# Shaping a minibinder against a DUF4192 family protein

A cysteine, its small sulfur-bearing side chain set in a helix beside a valine-rich strand, marks the site considered here. The target is a DUF4192 family protein from Actinomycetota, possibly a single domain of it, and the binder is a 67-residue miniprotein.

Target sequence: MPAPEAPDAAPAAPVSVRPAPVRCGTDALRVLFLSASQPLEPETLAFLLDRNGHGSVITVVSGTVDPDSVLAVTECLARAAEGLPHATALVLATVRPTGCVLPGDIDRWLEASDLAAAHGVDLIEWYIIGASGAQCPRDLLGEPERWAMLAPNARP

Starting binder: GLRGFLRYDPDDDHLLTIALIETDPDRPLDEDAIVRAVLELRRLAAERIERGEVRIGEGYVPVEFDV

Predicted structure:
């Protein structure tokens, strides 16, 4: 009599689709533009990722017209990450519907990186989203991309 | 108070759960409330996804938090 052990097929998988990881700027921008207000409104978006590039919550803080708001949002998400196992990376975006990168944003990028790092979180990128598309203060500073800081190799 | 939202976008291969945190632009950000909201939305999203309560195509499910 053959063993009637349950086969590998799980008949009652949750309705949710397993998300593809976020591992590059293209992945991140798709998530950000799907989540951003339409029409664009002043807001700051943030999401935490595990080292495989998976995240399940995007935070949107509306009405962030102060350029320094990104620093408060960074600290909030980095503090939250301390209570979330596996949350080790942060992606940020600031929407400026009629604006662009500001002169102080290079310094804000550096300070946000330090704030996140103080909580054990790698700030991967900060996008400034406006009418002309997305810009990164990191790129203006000439720094290499940080996506390799994710450690996607899972060792059993 | 703060309000959280859950969203699932069936047209993308990424699972999106969106938390909208309303702020008063005339006041400083209430950072402790934001941290608490992020943690609670993450917990609620995980519970609802695990229970199969998030359905493709239904849009947002409001969740309220104490401030």
């Amino acid at each position: 009599m053959p063993a009637p052990e349950a086969p590998d097929a799980a008949p009652a998988a949750p309705v949710s689709v397993r998300p593809a990881p976020v591992r590059c700027g293209t992945d991140a921008l798709r998530v950000l533009f799907l989540s951003a207000s339409q029409p664009l409104e002043p807001e700051t978006l943030a999401f935490l990722l595990d080292r495989n590039g998976h995240g399940s919550v995007i935070t949107v803080v509306s009405g962030t017209v102060d350029p320094d708001s990104v620093l408060a949002v960074t600290e909030c998400l980095a503090r939250a990450a301390e209570g979330l196992p596996h949350a080790t990376a942060l992606v940020l975006a600031t929407v400026r519907p009629t604006g662009c990168v500001l002169p102080g944003d290079i310094d804000r990028w550096l300070e946000a990186s330090d704030l996140a790092a103080a909580h054990g979180v790698d700030l991967i990128e900060w996008y400034i989203i406006g009418a002309s598309g997305a810009q990164c203060p990191r790129d203006l500073l000439g720094e290499p991309e940080r996506w390799a800081m994710l450690a996607p190799n899972a060792r059993p | 108070g703060l309000r959280g939202f859950l969203r699932y976008d069936p047209d993308d291969d990424h699972l999106l759960t969106i938390a909208l945190i309303e702020t008063d632009p005339d006041r400083p950000l209430d950072e402790d409330a934001i941290v608490r909201a992020v943690l609670e939305l993450r917990r609620l999203a995980a519970e609802r996804i695990e229970r199969g309560e998030v359905r493709i195509g239904e849009g947002y499910v409001p969740v309220e938090f104490d401030v």

All structures and binding outcomes here are computed predictions, and none has been checked by experiment. Each mutant is built from the best binder so far, the current lead, and compared with it.

## E31K + E58V + Y60F

Binder Glu31 lies in the first helix, and Glu58 and Tyr60 lie in a loop. Their contacts are unknown, because the starting design cannot be placed reliably on the target. Once these mutations are in the sequence, predicted affinity is higher, and the mutant becomes the current lead.

Lys31 rests against target Ala72, Glu75 and Cys76 and forms a salt bridge with Glu75, while Val58 and Phe60 make no lasting contact. Charge reversal beside an acidic residue is a plausible cause, although this mutant does not isolate it.

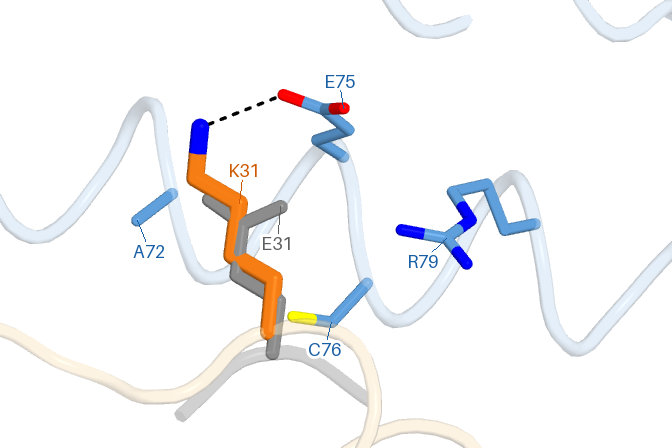
E31K is shown with target Ala72, Glu75, Cys76 and Arg79, with the old side chain gray, the new one orange and target residues blue. Throughout, dashed lines are the polar contacts of just the one model drawn; the text follows the consensus of the predictions, so the two can differ.

## T17S

Thr17, in the binder's second strand, makes backbone hydrogen bonds with target Ser56 and Ile58 and touches Val57. With T17S, the modelled association seems to deteriorate sharply, so threonine stays.

The mutant has no dependable placement. Serine keeps the hydroxyl but lacks the methyl group, which probably both helps packing and biases the backbone toward a strand.

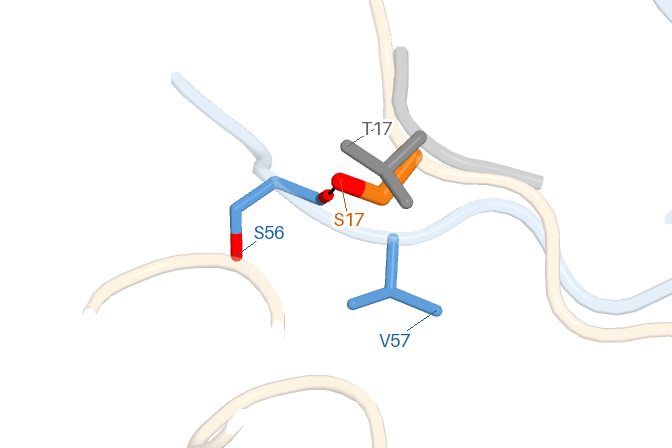
T17S is shown beside target Ser56 and Val57.

## K31N

Binder Lys31, which lies along the target helix and pairs with its Glu75, becomes asparagine. The predicted grip on the target loosens greatly, and lysine is retained.

No convincing complex forms in the model. Short, neutral asparagine presumably replaces neither lysine's charge nor its hydrocarbon stem, which supports a role for Lys31 in the first gain.

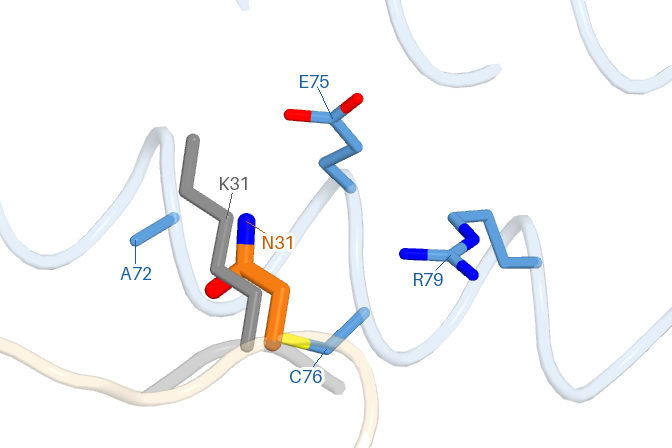
K31N appears with target Ala72, Glu75, Cys76 and Arg79.

## I21S

Ile21, in the binder's second strand, leans on target Thr59 and pairs its backbone with Val60 and Ser62. With I21S in place, the target is predicted to be engaged far worse than by the current lead, which stands.

The binding position becomes uncertain. Serine could make the same backbone bonds, so the likely loss is the branched, nonpolar side chain that supports them.

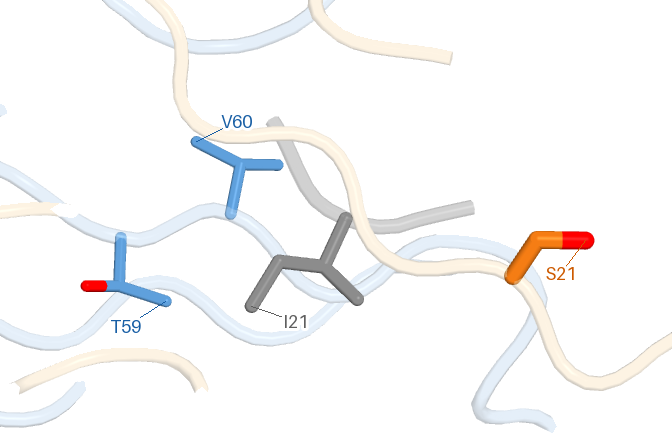
I21S, laid onto the earlier design's pose, is shown with target Thr59 and Val60.

## R7F

Arg7, in the binder's first strand, donates a hydrogen bond to the backbone of target Leu34. For predicted binding, R7F is highly beneficial, and it is carried forward.

The binder shifts, and Phe7 settles against target Val17, Arg18 and Pro19. Binder Asp9 gains a salt bridge to target Arg18, while binder His14 and Ile21 gain hydrogen bonds to target Gly55 and Ser62, respectively. Contacts with target Ala20 and Arg30 disappear. The flat aromatic ring appears to suit the nonpolar parts of this target loop.

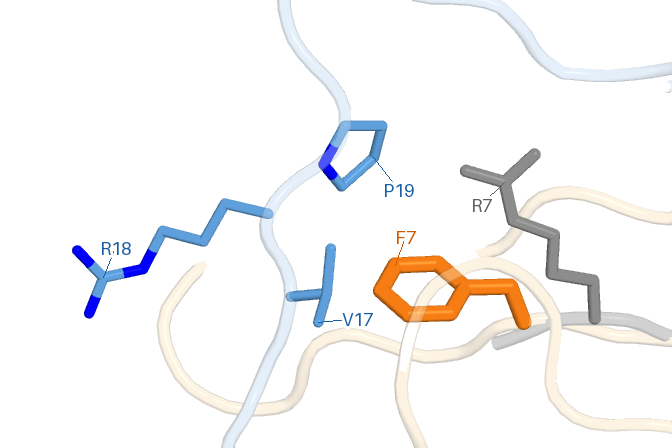
R7F is shown with target Val17, Arg18 and Pro19, with the old binder laid onto the new pose.

## I18M + K31Y + V35E + V58N

Binder Ile18 touches Ile58 of the target strand, and binder Val58 now touches target Val17. In the binder helix, Lys31 pairs with target Glu75, and Val35 meets target Cys76 and Arg79. This combination is expected to disfavor complex formation strongly and is dropped.

The model offers no trustworthy contacts. Losing the salt bridge and putting a charge against the cysteine are both plausible costs, but the four effects cannot be separated.

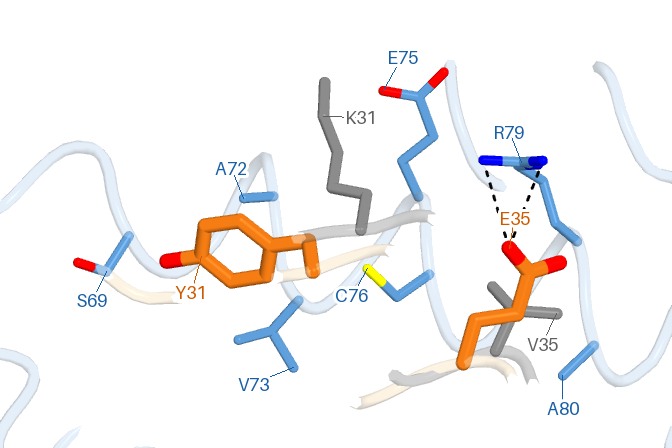
K31Y and V35E are shown with target residues including Ala72, Glu75, Cys76 and Arg79.

## G57H

Gly57, in a binder loop, only grazes target Val17. Once G57H is in the sequence, computed affinity is much lower, so glycine stays.

The binder loses its defined position. Histidine may be too bulky here, or the loop may need backbone angles that glycine adopts most easily.

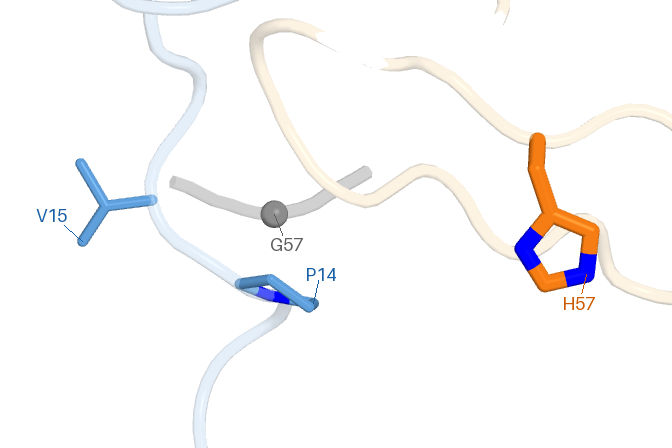
G57H, overlaid on the earlier design's pose, appears near target Pro14 and Val15.

## G57Y

The same binder glycine, at the fringe of target Val17, now becomes tyrosine. With G57Y, the predicted association seems to deteriorate severely, and the current lead is unchanged.

Again no reliable arrangement emerges. Two different rings give the same result, suggesting a limit on space or backbone shape, although small replacements are untested.

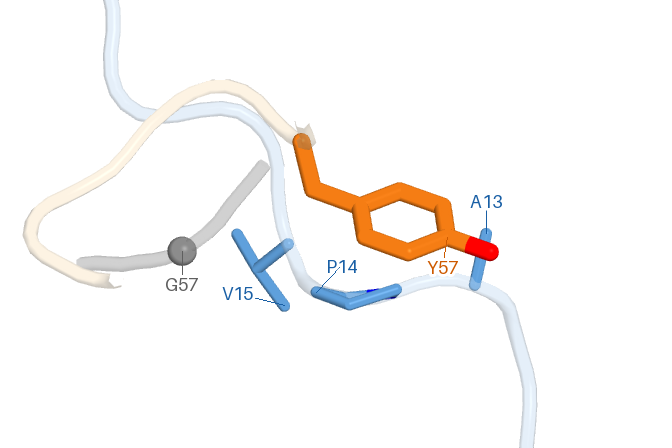
G57Y, overlaid on the earlier design's pose, appears near target Ala13, Pro14 and Val15.

## G59I

Binder Gly59 sits in the same loop without a persistent target contact. The modelled grip of the G59I mutant loosens drastically, and glycine is kept.

The complex becomes ill defined, which direct contacts do not explain. A branched side chain may prevent the loop from turning as before.

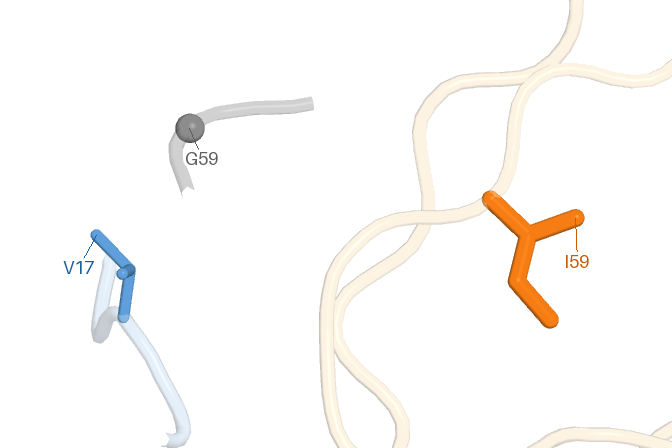
G59I, placed on the earlier design's pose, is shown with target Val17.

## D11T + I34M + R42V

Binder loop residue Asp11 brushes target Arg18. In the binder helix, Ile34 touches target Cys76, while Arg42 hydrogen-bonds to the backbone of target Ser56 and lies against Val57 and Leu84. With these mutations in place, predicted engagement is far worse than for the current lead, and none is kept.

No credible binding mode remains. Valine cannot reproduce arginine's reach or side-chain hydrogen bond, but either other mutation could also contribute.

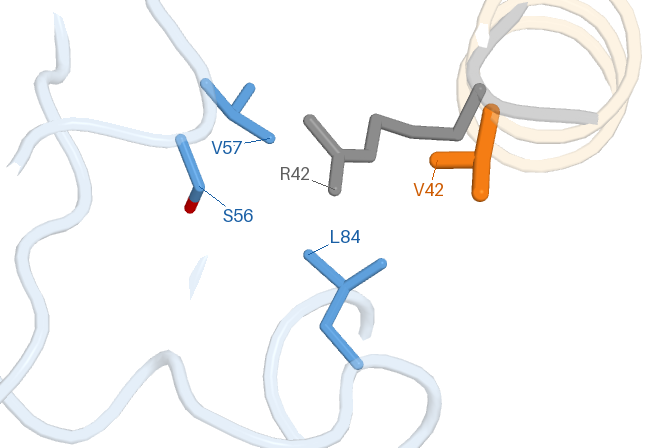
R42V, placed on the earlier design's pose, is shown with target Ser56, Val57 and Leu84.

## E22D

Glu22, at the end of the binder's second strand, makes only glancing contact with target Ser62. For computed binding, E22D is beneficial, and it joins the current lead.

Asp22 hydrogen-bonds to that serine, and binder Thr23 pairs with the serine's backbone. Binder Pro25 and Val38 also reach target Val65 and Thr59, respectively. The shorter side chain probably positions its carboxylate better and lets the adjoining loop settle.

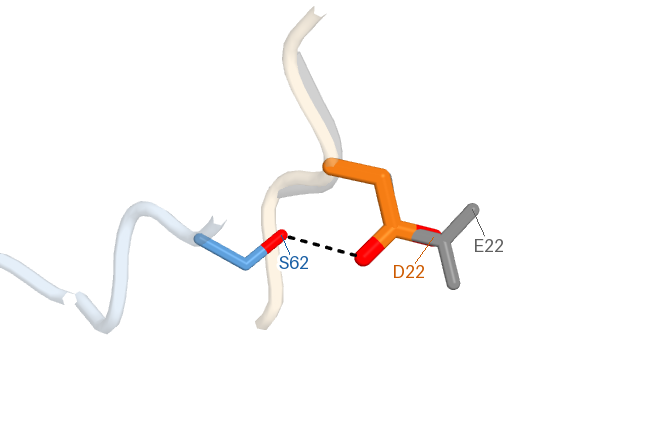
E22D is shown beside target Ser62.

## V38I

Val38, in the binder helix, rests on target Thr59. V38I is predicted to leave complex formation essentially unaffected, so the current lead stands.

Ile38 touches target Val57, Leu77 and Ala80 as well as Thr59. There seems to be room for an extra carbon, but broader contact need not mean a better interface.

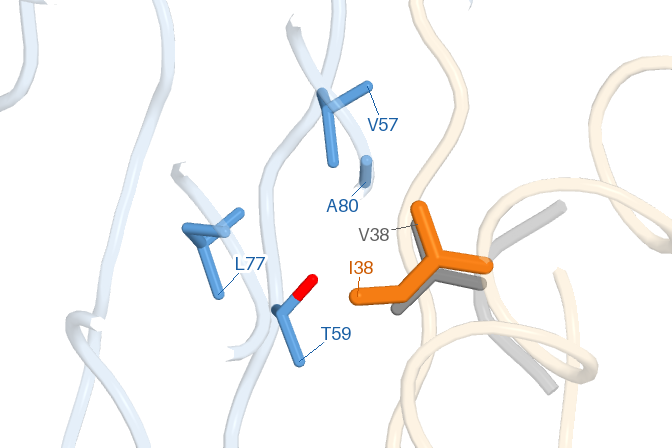
V38I appears among target Val57, Thr59, Leu77 and Ala80.

## L20I

Leu20, in the binder's second strand, lies against target Val60. Once L20I is in the sequence, expected affinity is about the same, and the mutant is set aside.

Ile20 meets the same valine, while binder Thr23 trades one kind of hydrogen bond to target Ser62 for another. Either isomer apparently supplies adequate nonpolar surface.

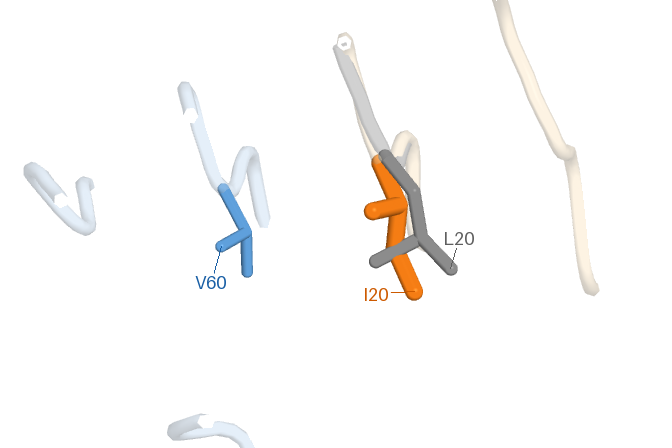
L20I is shown against target Val60.

## L20I + V38I + V58E + F60L

Binder Leu20 and Val38, which touch target Val60 and Thr59, now change together with loop residues Val58 and Phe60, which have no stable target contact in the current lead. With all four mutations, the modelled association seems to improve, and this mutant takes the lead.

Ile20 stays on target Val60, Ile38 meets target Thr59, Leu77 and Ala80, and Glu58 and Leu60 find no steady partner. Each isoleucine is neutral alone, so the gain may come from their combination or indirectly from the loop. The contacts do not settle which.

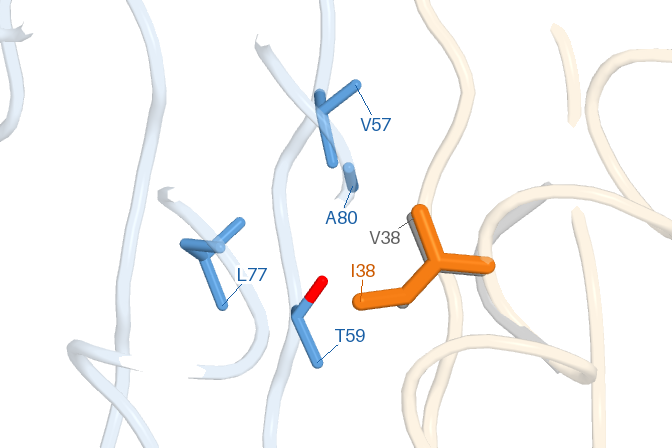
V38I is shown with target Val57, Thr59, Leu77 and Ala80.

## D9Q + H14Y + L15F

Asp9, in the binder's first strand, forms a salt bridge with target Arg18. In the second strand, His14 touches target His54 and hydrogen-bonds to the Gly55 backbone, while Leu15 skims target Gly55 and Ser56. The predicted grip of this mutant loosens greatly, and it is discarded.

The binder shifts. Gln9 has no steady partner, and Tyr14 and Phe15 make only marginal contact. Binder Leu39 gains target Leu84, but Phe7 loses target Pro19 and Pro25 loses target Val65. The missing polar interactions may have helped hold the binder in position.

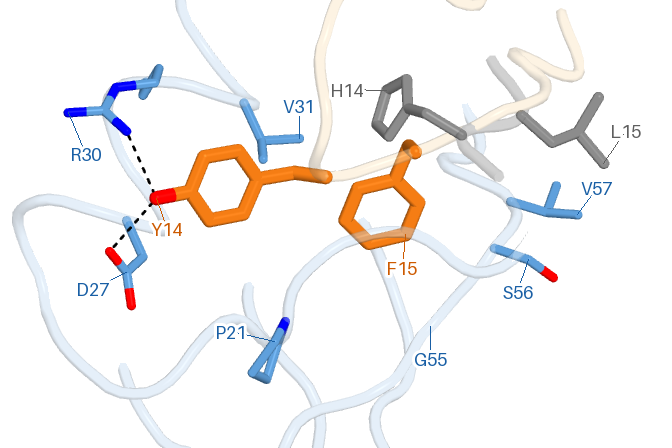
H14Y and L15F appear with target residues including Arg30, Gly55 and Ser56, with the old binder laid onto the new pose.

## D12G + L16I + K31E

Binder loop residue Asp12 forms a salt bridge with target Arg18, strand residue Leu16 covers target Ser56 through Ile58, and Lys31 pairs with target Glu75. With these mutations in place, the target is engaged far worse in the model than by the current lead, which is retained.

Gly12 scarcely reaches target Arg18, and Ile16 now meets target Pro19 and Ile58. Glu31 still lies on the target helix but forms no salt bridge. Losing both charge pairs, and bringing like charges together, probably contributes.

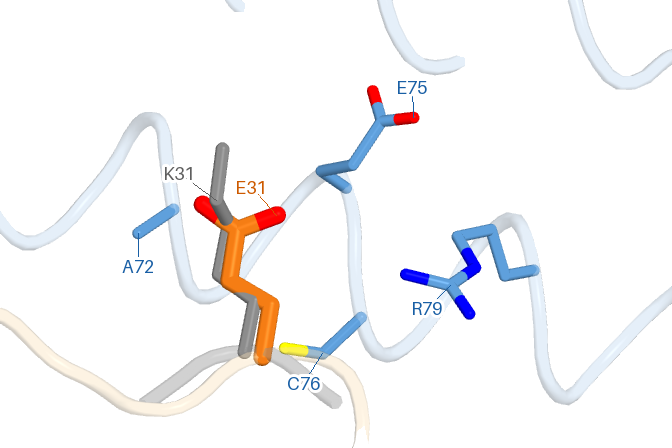
K31E is shown with target Ala72, Glu75, Cys76 and Arg79.

## P10R + D12G + I20L

In the loop between the binder's first two strands, Pro10 has no regular target partner and Asp12 pairs with target Arg18. Binder Ile20 rests on target Val60. These mutations are predicted to disfavor complex formation heavily and are not adopted.

Arg10 grazes target Val15, Gly12 loses contact, and Leu20 keeps target Val60. Binder Thr23 loses its backbone pairing with target Ser62. Since L20I alone makes little difference, suspicion falls on the lost salt bridge or a more flexible loop.

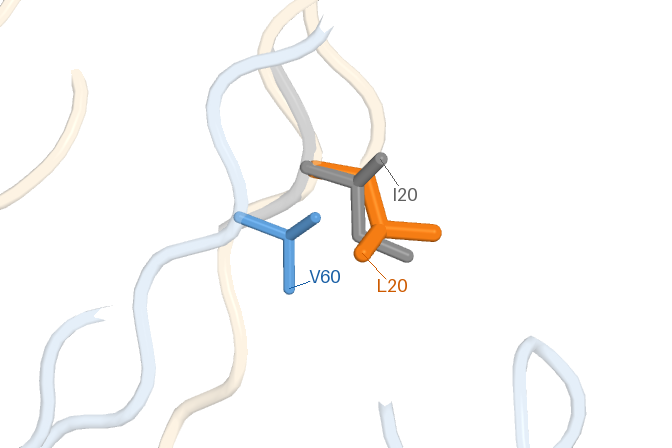
I20L is shown next to target Val60.

## V35L

Val35, in the binder helix, contacts target Cys76 and Arg79. For predicted binding, V35L is largely inconsequential, and valine remains.

Leu35 keeps both partners and adds target Ala80, which binder Ile38 gives up. The larger side chain seems merely to redistribute the packing.

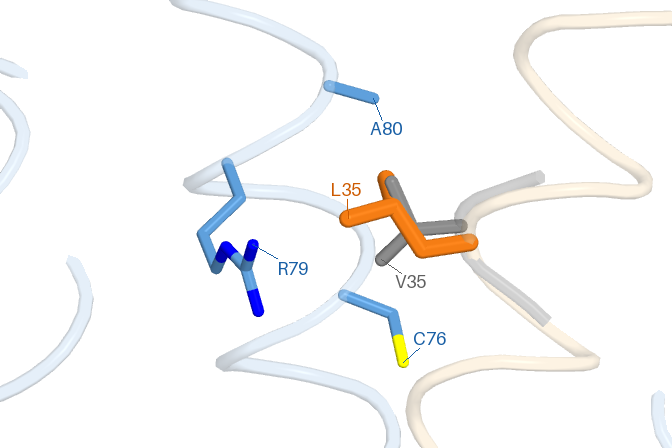
V35L appears with target Cys76, Arg79 and Ala80.

## D24E

Asp24 occupies a binder loop with no sustained target contact. Once D24E is in the sequence, computed affinity is roughly unchanged, so aspartate stays.

Glu24 also finds no partner, as might be expected when the same charge moves only one carbon farther out.

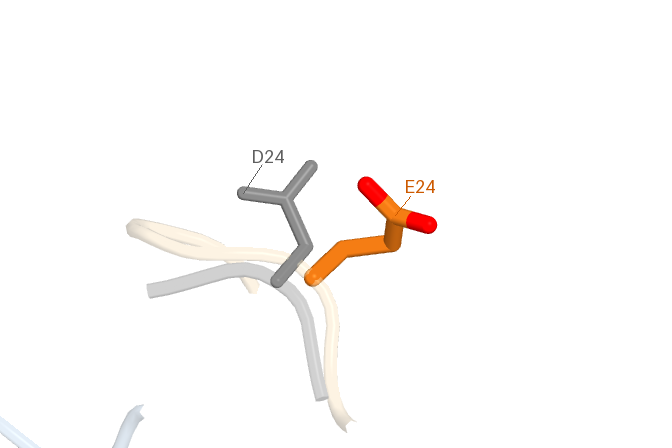
D24E is shown with no target residue close enough to draw.

## What this target wants from a binder

The best design overall is the L20I + V38I + V58E + F60L mutant, whose interface is confidently modelled and predicted to be far better than the starting one. Relative to the start it carries R7F + L20I + E22D + E31K + V38I + Y60L, with position 58 restored to glutamate.

Final binder: GLRGFLFYDPDDDHLLTIAIIDTDPDRPLDKDAIVRAILELRRLAAERIERGEVRIGEGLVPVEFDV

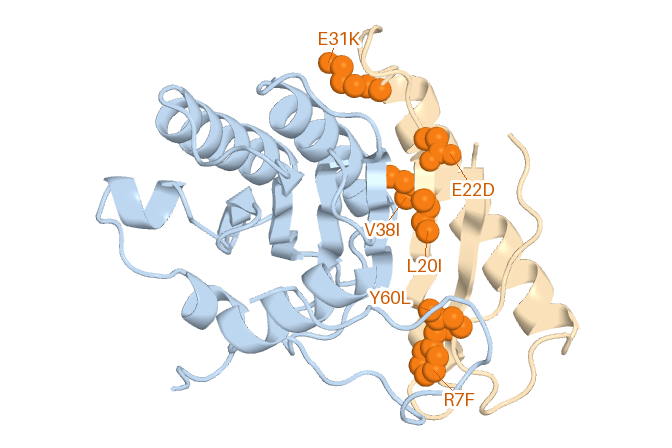
The whole final complex shows the target in pale blue, the binder in pale orange and the side chains that differ from the start as orange spheres.

The predictions favor a binder whose residues 17, 19, 21 and 23 pair their backbones with target Ser56 through Ser62. Branched Thr17 and Ile21 are much preferred to serine, position 20 accepts leucine or isoleucine, and short, acidic Asp22 suits target Ser62.

Against the target helix, they favor positive Lys31 opposite target Glu75, with nonpolar residues at binder positions 34, 35 and 38 around target Cys76, Leu77 and Ala80. Positions 35 and 38 each tolerate an extra carbon. Binder Asp32 pairs with target Arg79, and binder Arg42 reaches the target strand, although neither is tested alone.

At the target loop around Arg18, they favor aromatic Phe7 on the binder. Acidic Asp9 and Asp12 and hydrogen-bonding His14 also appear worth keeping, on the evidence of combined mutations. The changes to avoid, by these predictions, are trimming the branched strand residues, removing the charge pairs, and putting bulky side chains at binder Gly57 or Gly59, however little those glycines touch the target.